The target is a Rieske domain-containing protein from Sedentaria, possibly a single domain of it.

Target sequence: MADSNWHKVGDVTSLSRRRCHPLYAETNKNDDLVLLFARGQFHAMEAWCSHLGGPLFKGDIEDFQGRPHIMCPWHGYMFDVEKGTNSIGLRQEVFPTKVEEGHVWVQYKCPLKLEPIGR

Starting minibinder: GHYKWEDIKDPKARKFILKVVKLFIEKVEAKKNLSYRDRKRLLKEFYKFAQEQLGKYGLEIFSLEEPIAINDVLTQLFREFLKEKYPEIFEDEQ

Predicted complex (target, then binder):
Amino acid sequence: MADSNWHKVGDVTSLSRRRCHPLYAETNKNDDLVLLFARGQFHAMEAWCSHLGGPLFKGDIEDFQGRPHIMCPWHGYMFDVEKGTNSIGLRQEVFPTKVEEGHVWVQYKCPLKLEPIGR
Amino acid sequence: GHYKWEDIKDPKARKFILKVVKLFIEKVEAKKNLSYRDRKRLLKEFYKFAQEQLGKYGLEIFSLEEPIAINDVLTQLFREFLKEKYPEIFEDEQ
């Protein structure tokens, strides 16, 4: 069954003040996401770089080939924030986001929190 | 990170790596009076240059060496150059 679980992650005004926010999954650390804000849009992506697990939420958003990319702080691999693609074939899974009634939502298999949680 | 120059066996892949690194090093060495801020951005600009070169021209060698291995070595070589030329920009990483 295709799951349409939408999870509220925070208010738009607060979340738009920073380019990156870690989103902590209630299941386990490997399920964590990063919420990205670029060009007025929110995007959700796997938090850990597909190369060697670097923390994308500590990286920078860089313009590359006319599109915003998240650059991993460990080795500089860049992923298109919307598509999750990389120029040499690495891929980050991306997840739908939406803004409704002043809040940001992410479609995901489990709830997500802005603060670290005991797992 | 994990791959080193010694891990790259194919001569065409080795030539590609050296060409890309040397092209960017030449651009760096042609620059005069770089500020500390500009020096710190050189690594990010190399990451963009390397990934652009691999995306455009690397396809013919990807069957010979893993793209990740090629890019890891590109990064290693350029970081070694920067550590020798501008060691001060790596002090914050310690």

Every structure here, and every gain, loss or tie, is computed rather than measured.

## Mutant 1

Problem: Binder Lys44, in helix 2, forms salt bridges with target Asp60 and Glu62 and rests against Met71. What does Lys44→Leu do?

Solution: Predicted binding is weaker. Leucine touches Glu62 and Met71 but forms no salt bridges, so this acidic patch probably favors a positive charge.

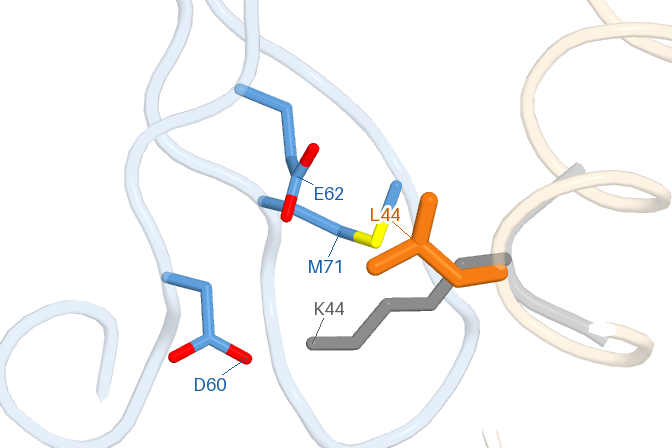
Lys44→Leu beside target Asp60, Glu62 and Met71, with the old side chain gray, the new one orange and target residues blue. The close-ups each come from a single predicted structure, whose polar contacts are dashed; the discussion ignores those that don't recur across predictions.

## Mutant 2

Problem: Binder Glu52, in helix 2, lies against target Phe64. How does Glu52→Asp fare?

Solution: It is predicted to bind better and becomes the running best. Aspartate keeps the Phe64 contact and adds a hydrogen bond to target Gln65. A shorter side chain seems to fit this spot better.

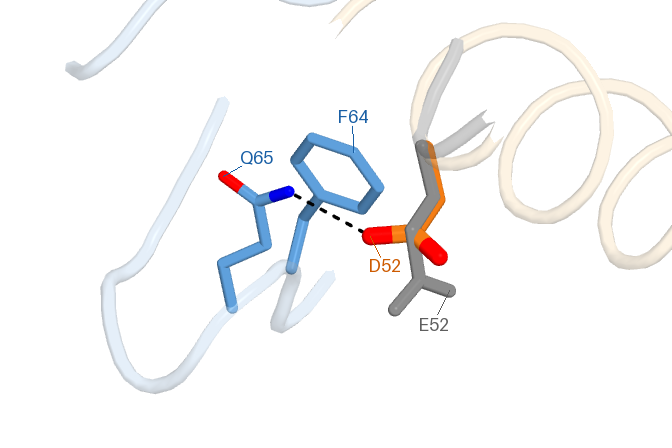
Glu52→Asp with target Phe64 and Gln65.

## Mutant 3

Problem: Binder Gln51, in helix 2, hydrogen-bonds to target Asn86 and the backbones of Gly76 and Met78, while its own backbone bonds to Ser87. What follows from Gln51→Asn?

Solution: Predicted binding is far weaker. Asparagine keeps most partners and picks up Phe64, but the Met78 backbone bond goes, as does binder Asp52's bond to Gln65. New contacts elsewhere do not compensate. Glutamine's length is probably needed to reach both backbone sites.

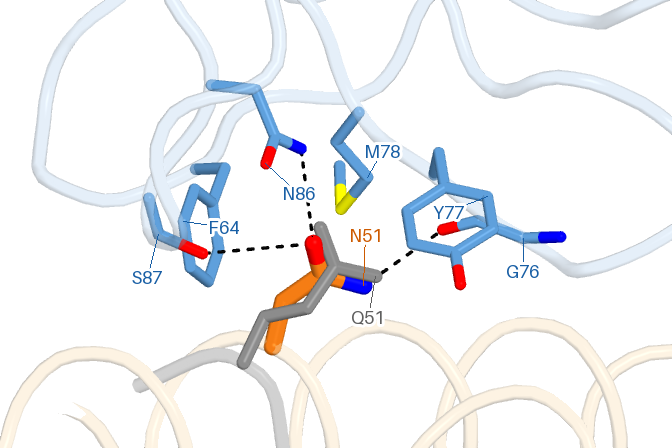
Gln51→Asn among target Phe64, Gly76, Tyr77, Met78, Asn86 and Ser87.

## Mutant 4

Problem: Binder Gln51 links target Gly76, Met78, Asn86 and Ser87. What happens with Gln51→Arg?

Solution: By the model, this mutant is far less likely to bind, and it cannot be placed reliably on the target. Arginine is longer and its side chain accepts no hydrogen bonds, which may make it a poor substitute for the amide.

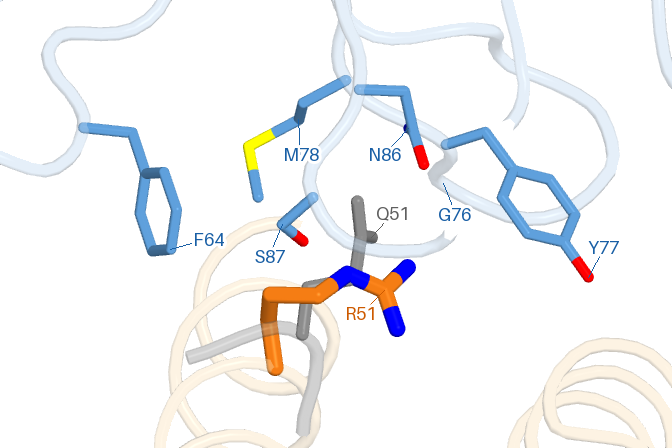
Gln51→Arg with target Phe64, Gly76, Tyr77, Met78, Asn86 and Ser87.

## Mutant 5

Problem: Binder Asp52 touches target Phe64 and hydrogen-bonds to Gln65. What does removing its charge with Asp52→Asn do?

Solution: Predicted binding is about the same, so aspartate stays. Asparagine makes both contacts, suggesting that the charge is dispensable in this design.

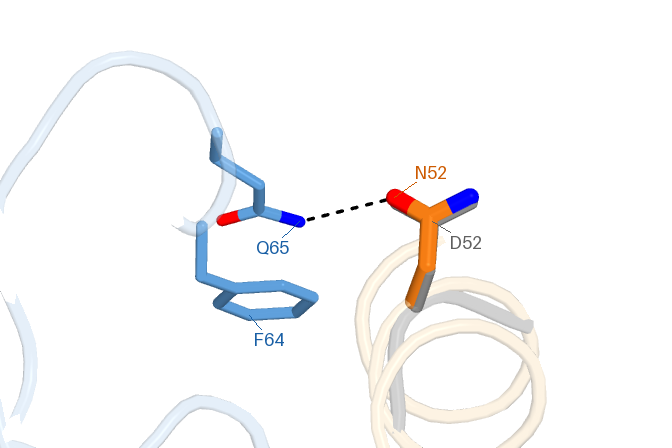
Asp52→Asn with target Phe64 and Gln65.

## Mutant 6

Problem: How does Asp52→Leu, which makes this binder position nonpolar, fare against target Phe64 and Gln65?

Solution: The prediction hardly moves. Leucine leans on both residues without a hydrogen bond. Aspartate, asparagine and leucine have similar reach, so fit may matter more than polarity at this stage.

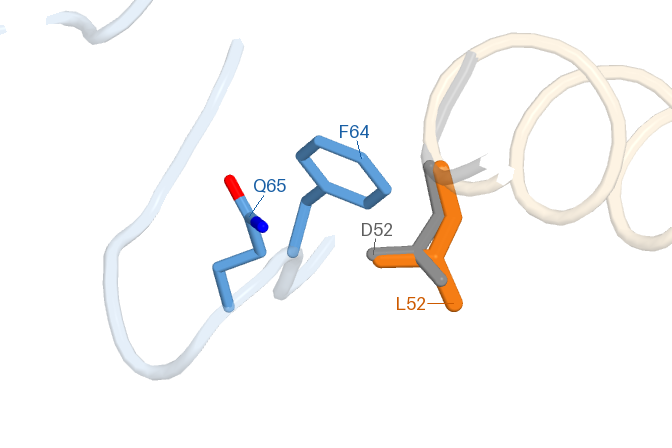
Asp52→Leu with target Phe64 and Gln65.

## Mutant 7

Problem: Binder Phe46, in helix 2, has no lasting contact with the target. What is the effect of Phe46→Arg?

Solution: Predicted binding is stronger, and Arg46 joins Asp52 in the running best. Arginine makes no lasting contact either, but binder Gln51 now touches target Tyr77, and binder Leu59 touches target Ile88. The effect looks indirect, and the contacts do not reveal its cause.

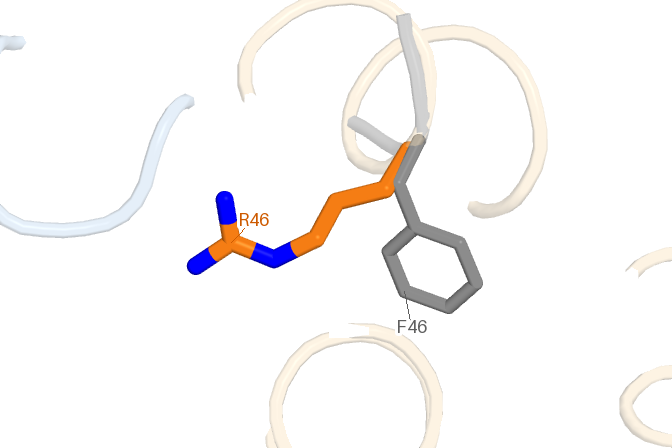
Phe46→Arg, with no target residue close enough to draw.

## Mutant 8

Problem: Binder Lys48, in helix 2, forms a salt bridge with target Glu62, bonds to the Asp63 backbone and lies along Phe64, Met71 and Met78. What does Lys48→His do?

Solution: It is predicted to bind about as well, and lysine is kept. Histidine hydrogen-bonds to Glu62 and touches Phe64 and Met78, which apparently makes up for the lost contacts.

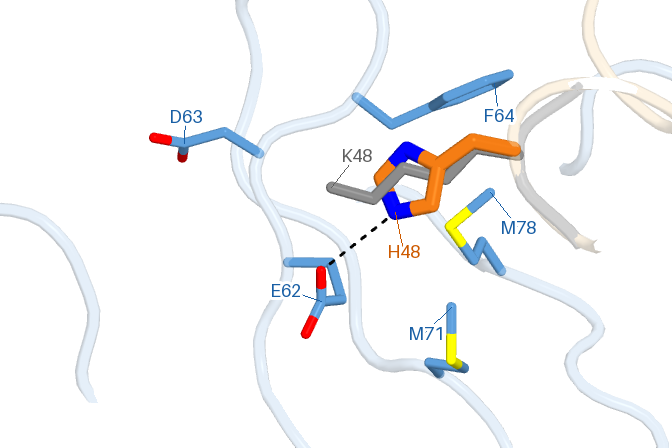
Lys48→His with target Glu62, Asp63, Phe64, Met71 and Met78.

## Mutant 9

Problem: Binder Tyr47, in helix 2, covers target Met71, His75 and Gly76. What comes of Tyr47→Leu?

Solution: The mutant is predicted to bind worse. Leucine retains Met71 and Gly76 but misses His75. A broad ring probably spans this surface better.

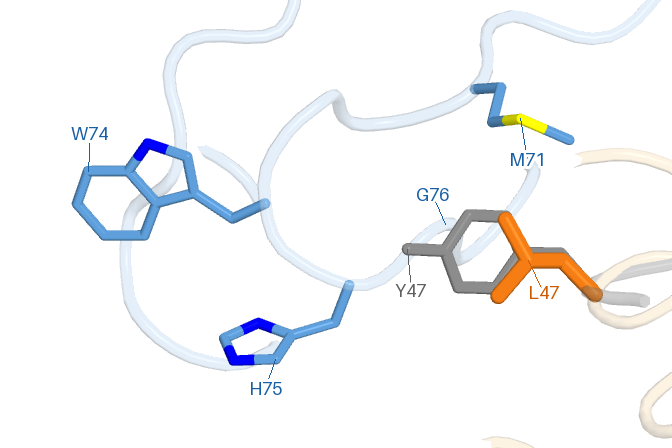
Tyr47→Leu with target Met71, Trp74, His75 and Gly76.

## Mutant 10

Problem: How does Tyr47→Trp compare at that binder site over target Met71, His75 and Gly76?

Solution: Predicted binding is essentially unchanged, so tyrosine remains. Tryptophan covers the same residues and bonds to the His75 backbone, while binder Ile68 loses its backbone bond to target Tyr77. Either ring seems adequate.

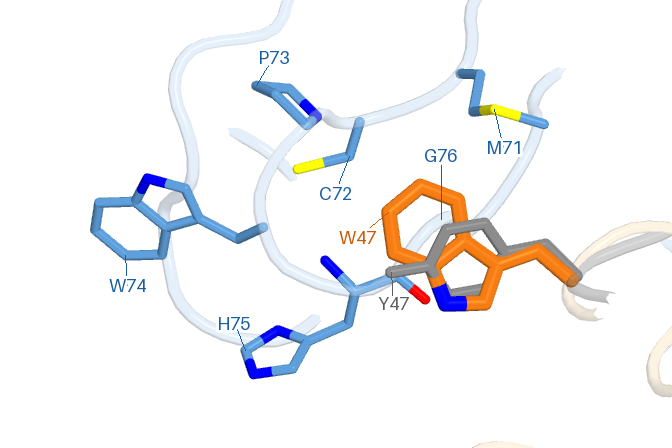
Tyr47→Trp with target Met71, Cys72, Pro73, Trp74, His75 and Gly76.

## Mutant 11

Problem: Binder Leu64 sits in a loop and makes no persistent target contact. What does Leu64→Trp do?

Solution: The model rates it about as likely to bind. Tryptophan finds no steady partner either. Binder Ile68 gains contacts with target Tyr77 and Ile88, with no evident benefit.

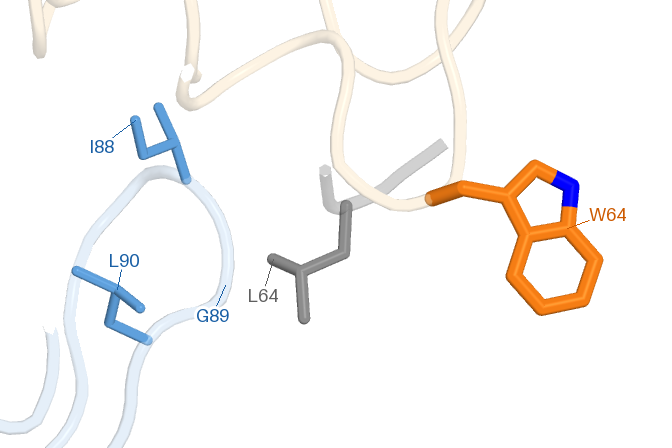
Leu64→Trp near target Ile88, Gly89 and Leu90.

## Mutant 12

Problem: What happens when that non-contacting binder residue shrinks, with Leu64→Ala?

Solution: Predicted binding holds level, and leucine stays. Alanine also stays clear of the target, and binder Ile68 gains the same contacts as with tryptophan. Size seems to matter little here.

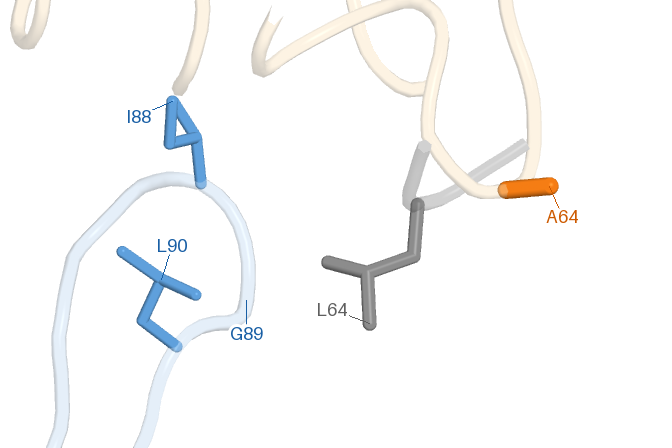
Leu64→Ala near target Ile88, Gly89 and Leu90.

## Mutant 13

Problem: Binder Gly55, in helix 2, only grazes target Ser87 and Ile88. How does Gly55→Ser fare?

Solution: It is predicted to bind better, and Ser55 is carried forward with Arg46 and Asp52. Serine hydrogen-bonds to target Gln65 and rests on Ser87. Binder Ile68 gains contacts with Tyr77 and Ile88, while binder Gln51 loses its backbone bond to Ser87. The small hydroxyl-bearing side chain probably fills a narrow polar gap.

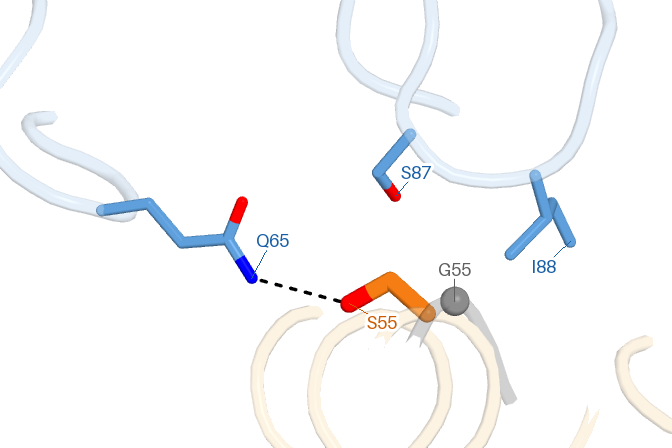
Gly55→Ser with target Gln65, Ser87 and Ile88.

## Mutant 14

Problem: Binder Asp52 touches target Phe64 and now shares Gln65 with binder Ser55. What does Asp52→Asn do in this setting?

Solution: Predicted binding is far weaker. The binder shifts on the target, and asparagine has no stable contact. This edit was neutral before Arg46 and Ser55 arrived, so its effect evidently depends on the rest of the design. Sharing Gln65 may make the site more selective, though Arg46 could also contribute.

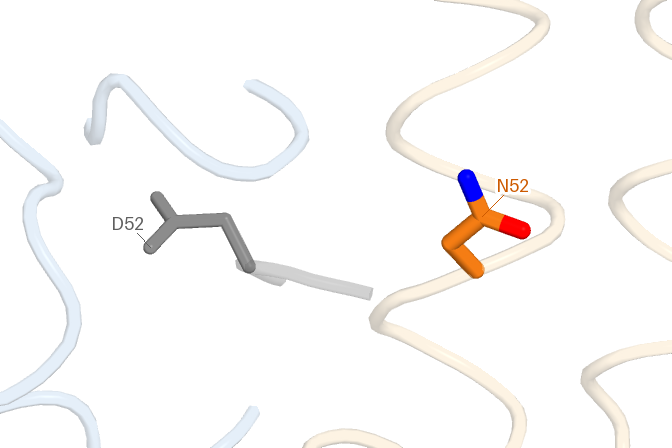
Asp52→Asn with the old binder laid onto the new pose, and no target residue close enough to draw.

## Mutant 15

Problem: Binder Ser55 bonds to target Gln65 and touches Ser87. What does adding a methyl group with Ser55→Thr do?

Solution: The model finds binding far less likely and settles on no trustworthy placement. Threonine keeps the hydroxyl, so its branch may be too bulky for the gap or unfavorable in the helix.

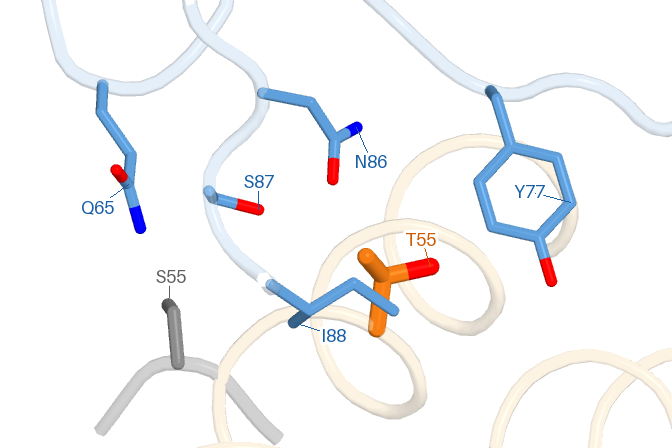
Ser55→Thr laid onto the earlier design's pose, with target Gln65, Tyr77, Asn86, Ser87 and Ile88.

## Mutant 16

Problem: Binder Asp52 contacts target Phe64 and Gln65. What results from restoring the starting residue with Asp52→Glu?

Solution: This mutant is predicted to bind far worse. The binder moves, and glutamate holds no steady contact. Binder Arg41 loses its salt bridge to target Glu62, and binder Lys44 and Lys48 lose their packing against Asp60 and Met71, respectively. Since the charge is unchanged, the extra length is the likely cause.

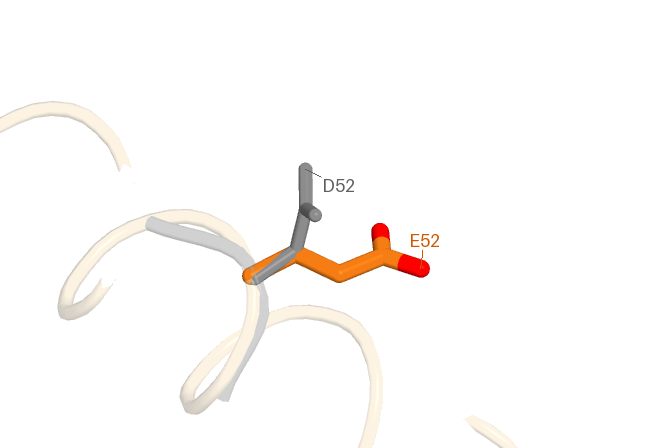
Asp52→Glu with the old binder laid onto the new pose, and no target residue close enough to draw.

## What this target wants

The overall best is mutant 13, carrying Phe46→Arg/Glu52→Asp/Gly55→Ser. It is predicted to bind far better than the start, with a confidently modelled interface.

Final minibinder: GHYKWEDIKDPKARKFILKVVKLFIEKVEAKKNLSYRDRKRLLKERYKFAQDQLSKYGLEIFSLEEPIAINDVLTQLFREFLKEKYPEIFEDEQ

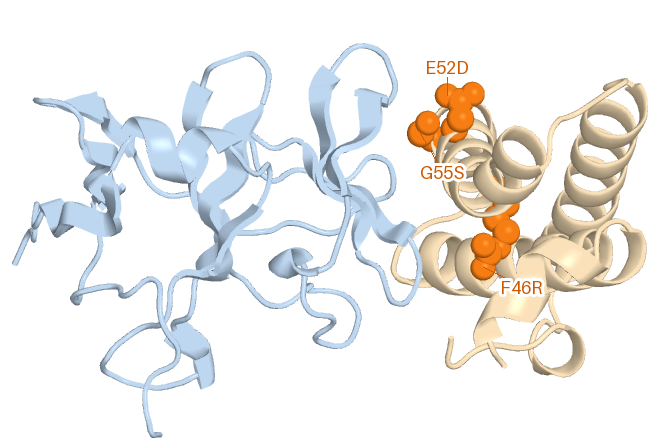
The whole final complex, with the target pale blue, the binder pale orange and side chains that differ from the start as orange spheres.

Binder helix 2 carries most of the interface. The predictions favor basic residues facing target Asp60 and Glu62, supplied by Arg41, Lys44 and Lys48, although histidine also serves at 48. They favor a large aromatic at 47 over target Met71, His75 and Gly76, and glutamine at 51 to reach the Gly76 and Met78 backbones. Target Gln65 is best met by aspartate at 52 and serine at 55. Away from the interface, arginine is preferred to phenylalanine at 46, while binder position 64 tolerates large and small side chains.

Binder Leu54 and Leu59 pack against target Ile88, and Ile68, Asn71 and Asp72 in helix 3 hydrogen-bond to target Tyr77, but their preferences are untested.

The predictions argue against leucine at 44 or 47, asparagine or arginine at 51, threonine at 55 and glutamate at 52. Once Arg46 and Ser55 are present, they disfavor asparagine at 52 as well.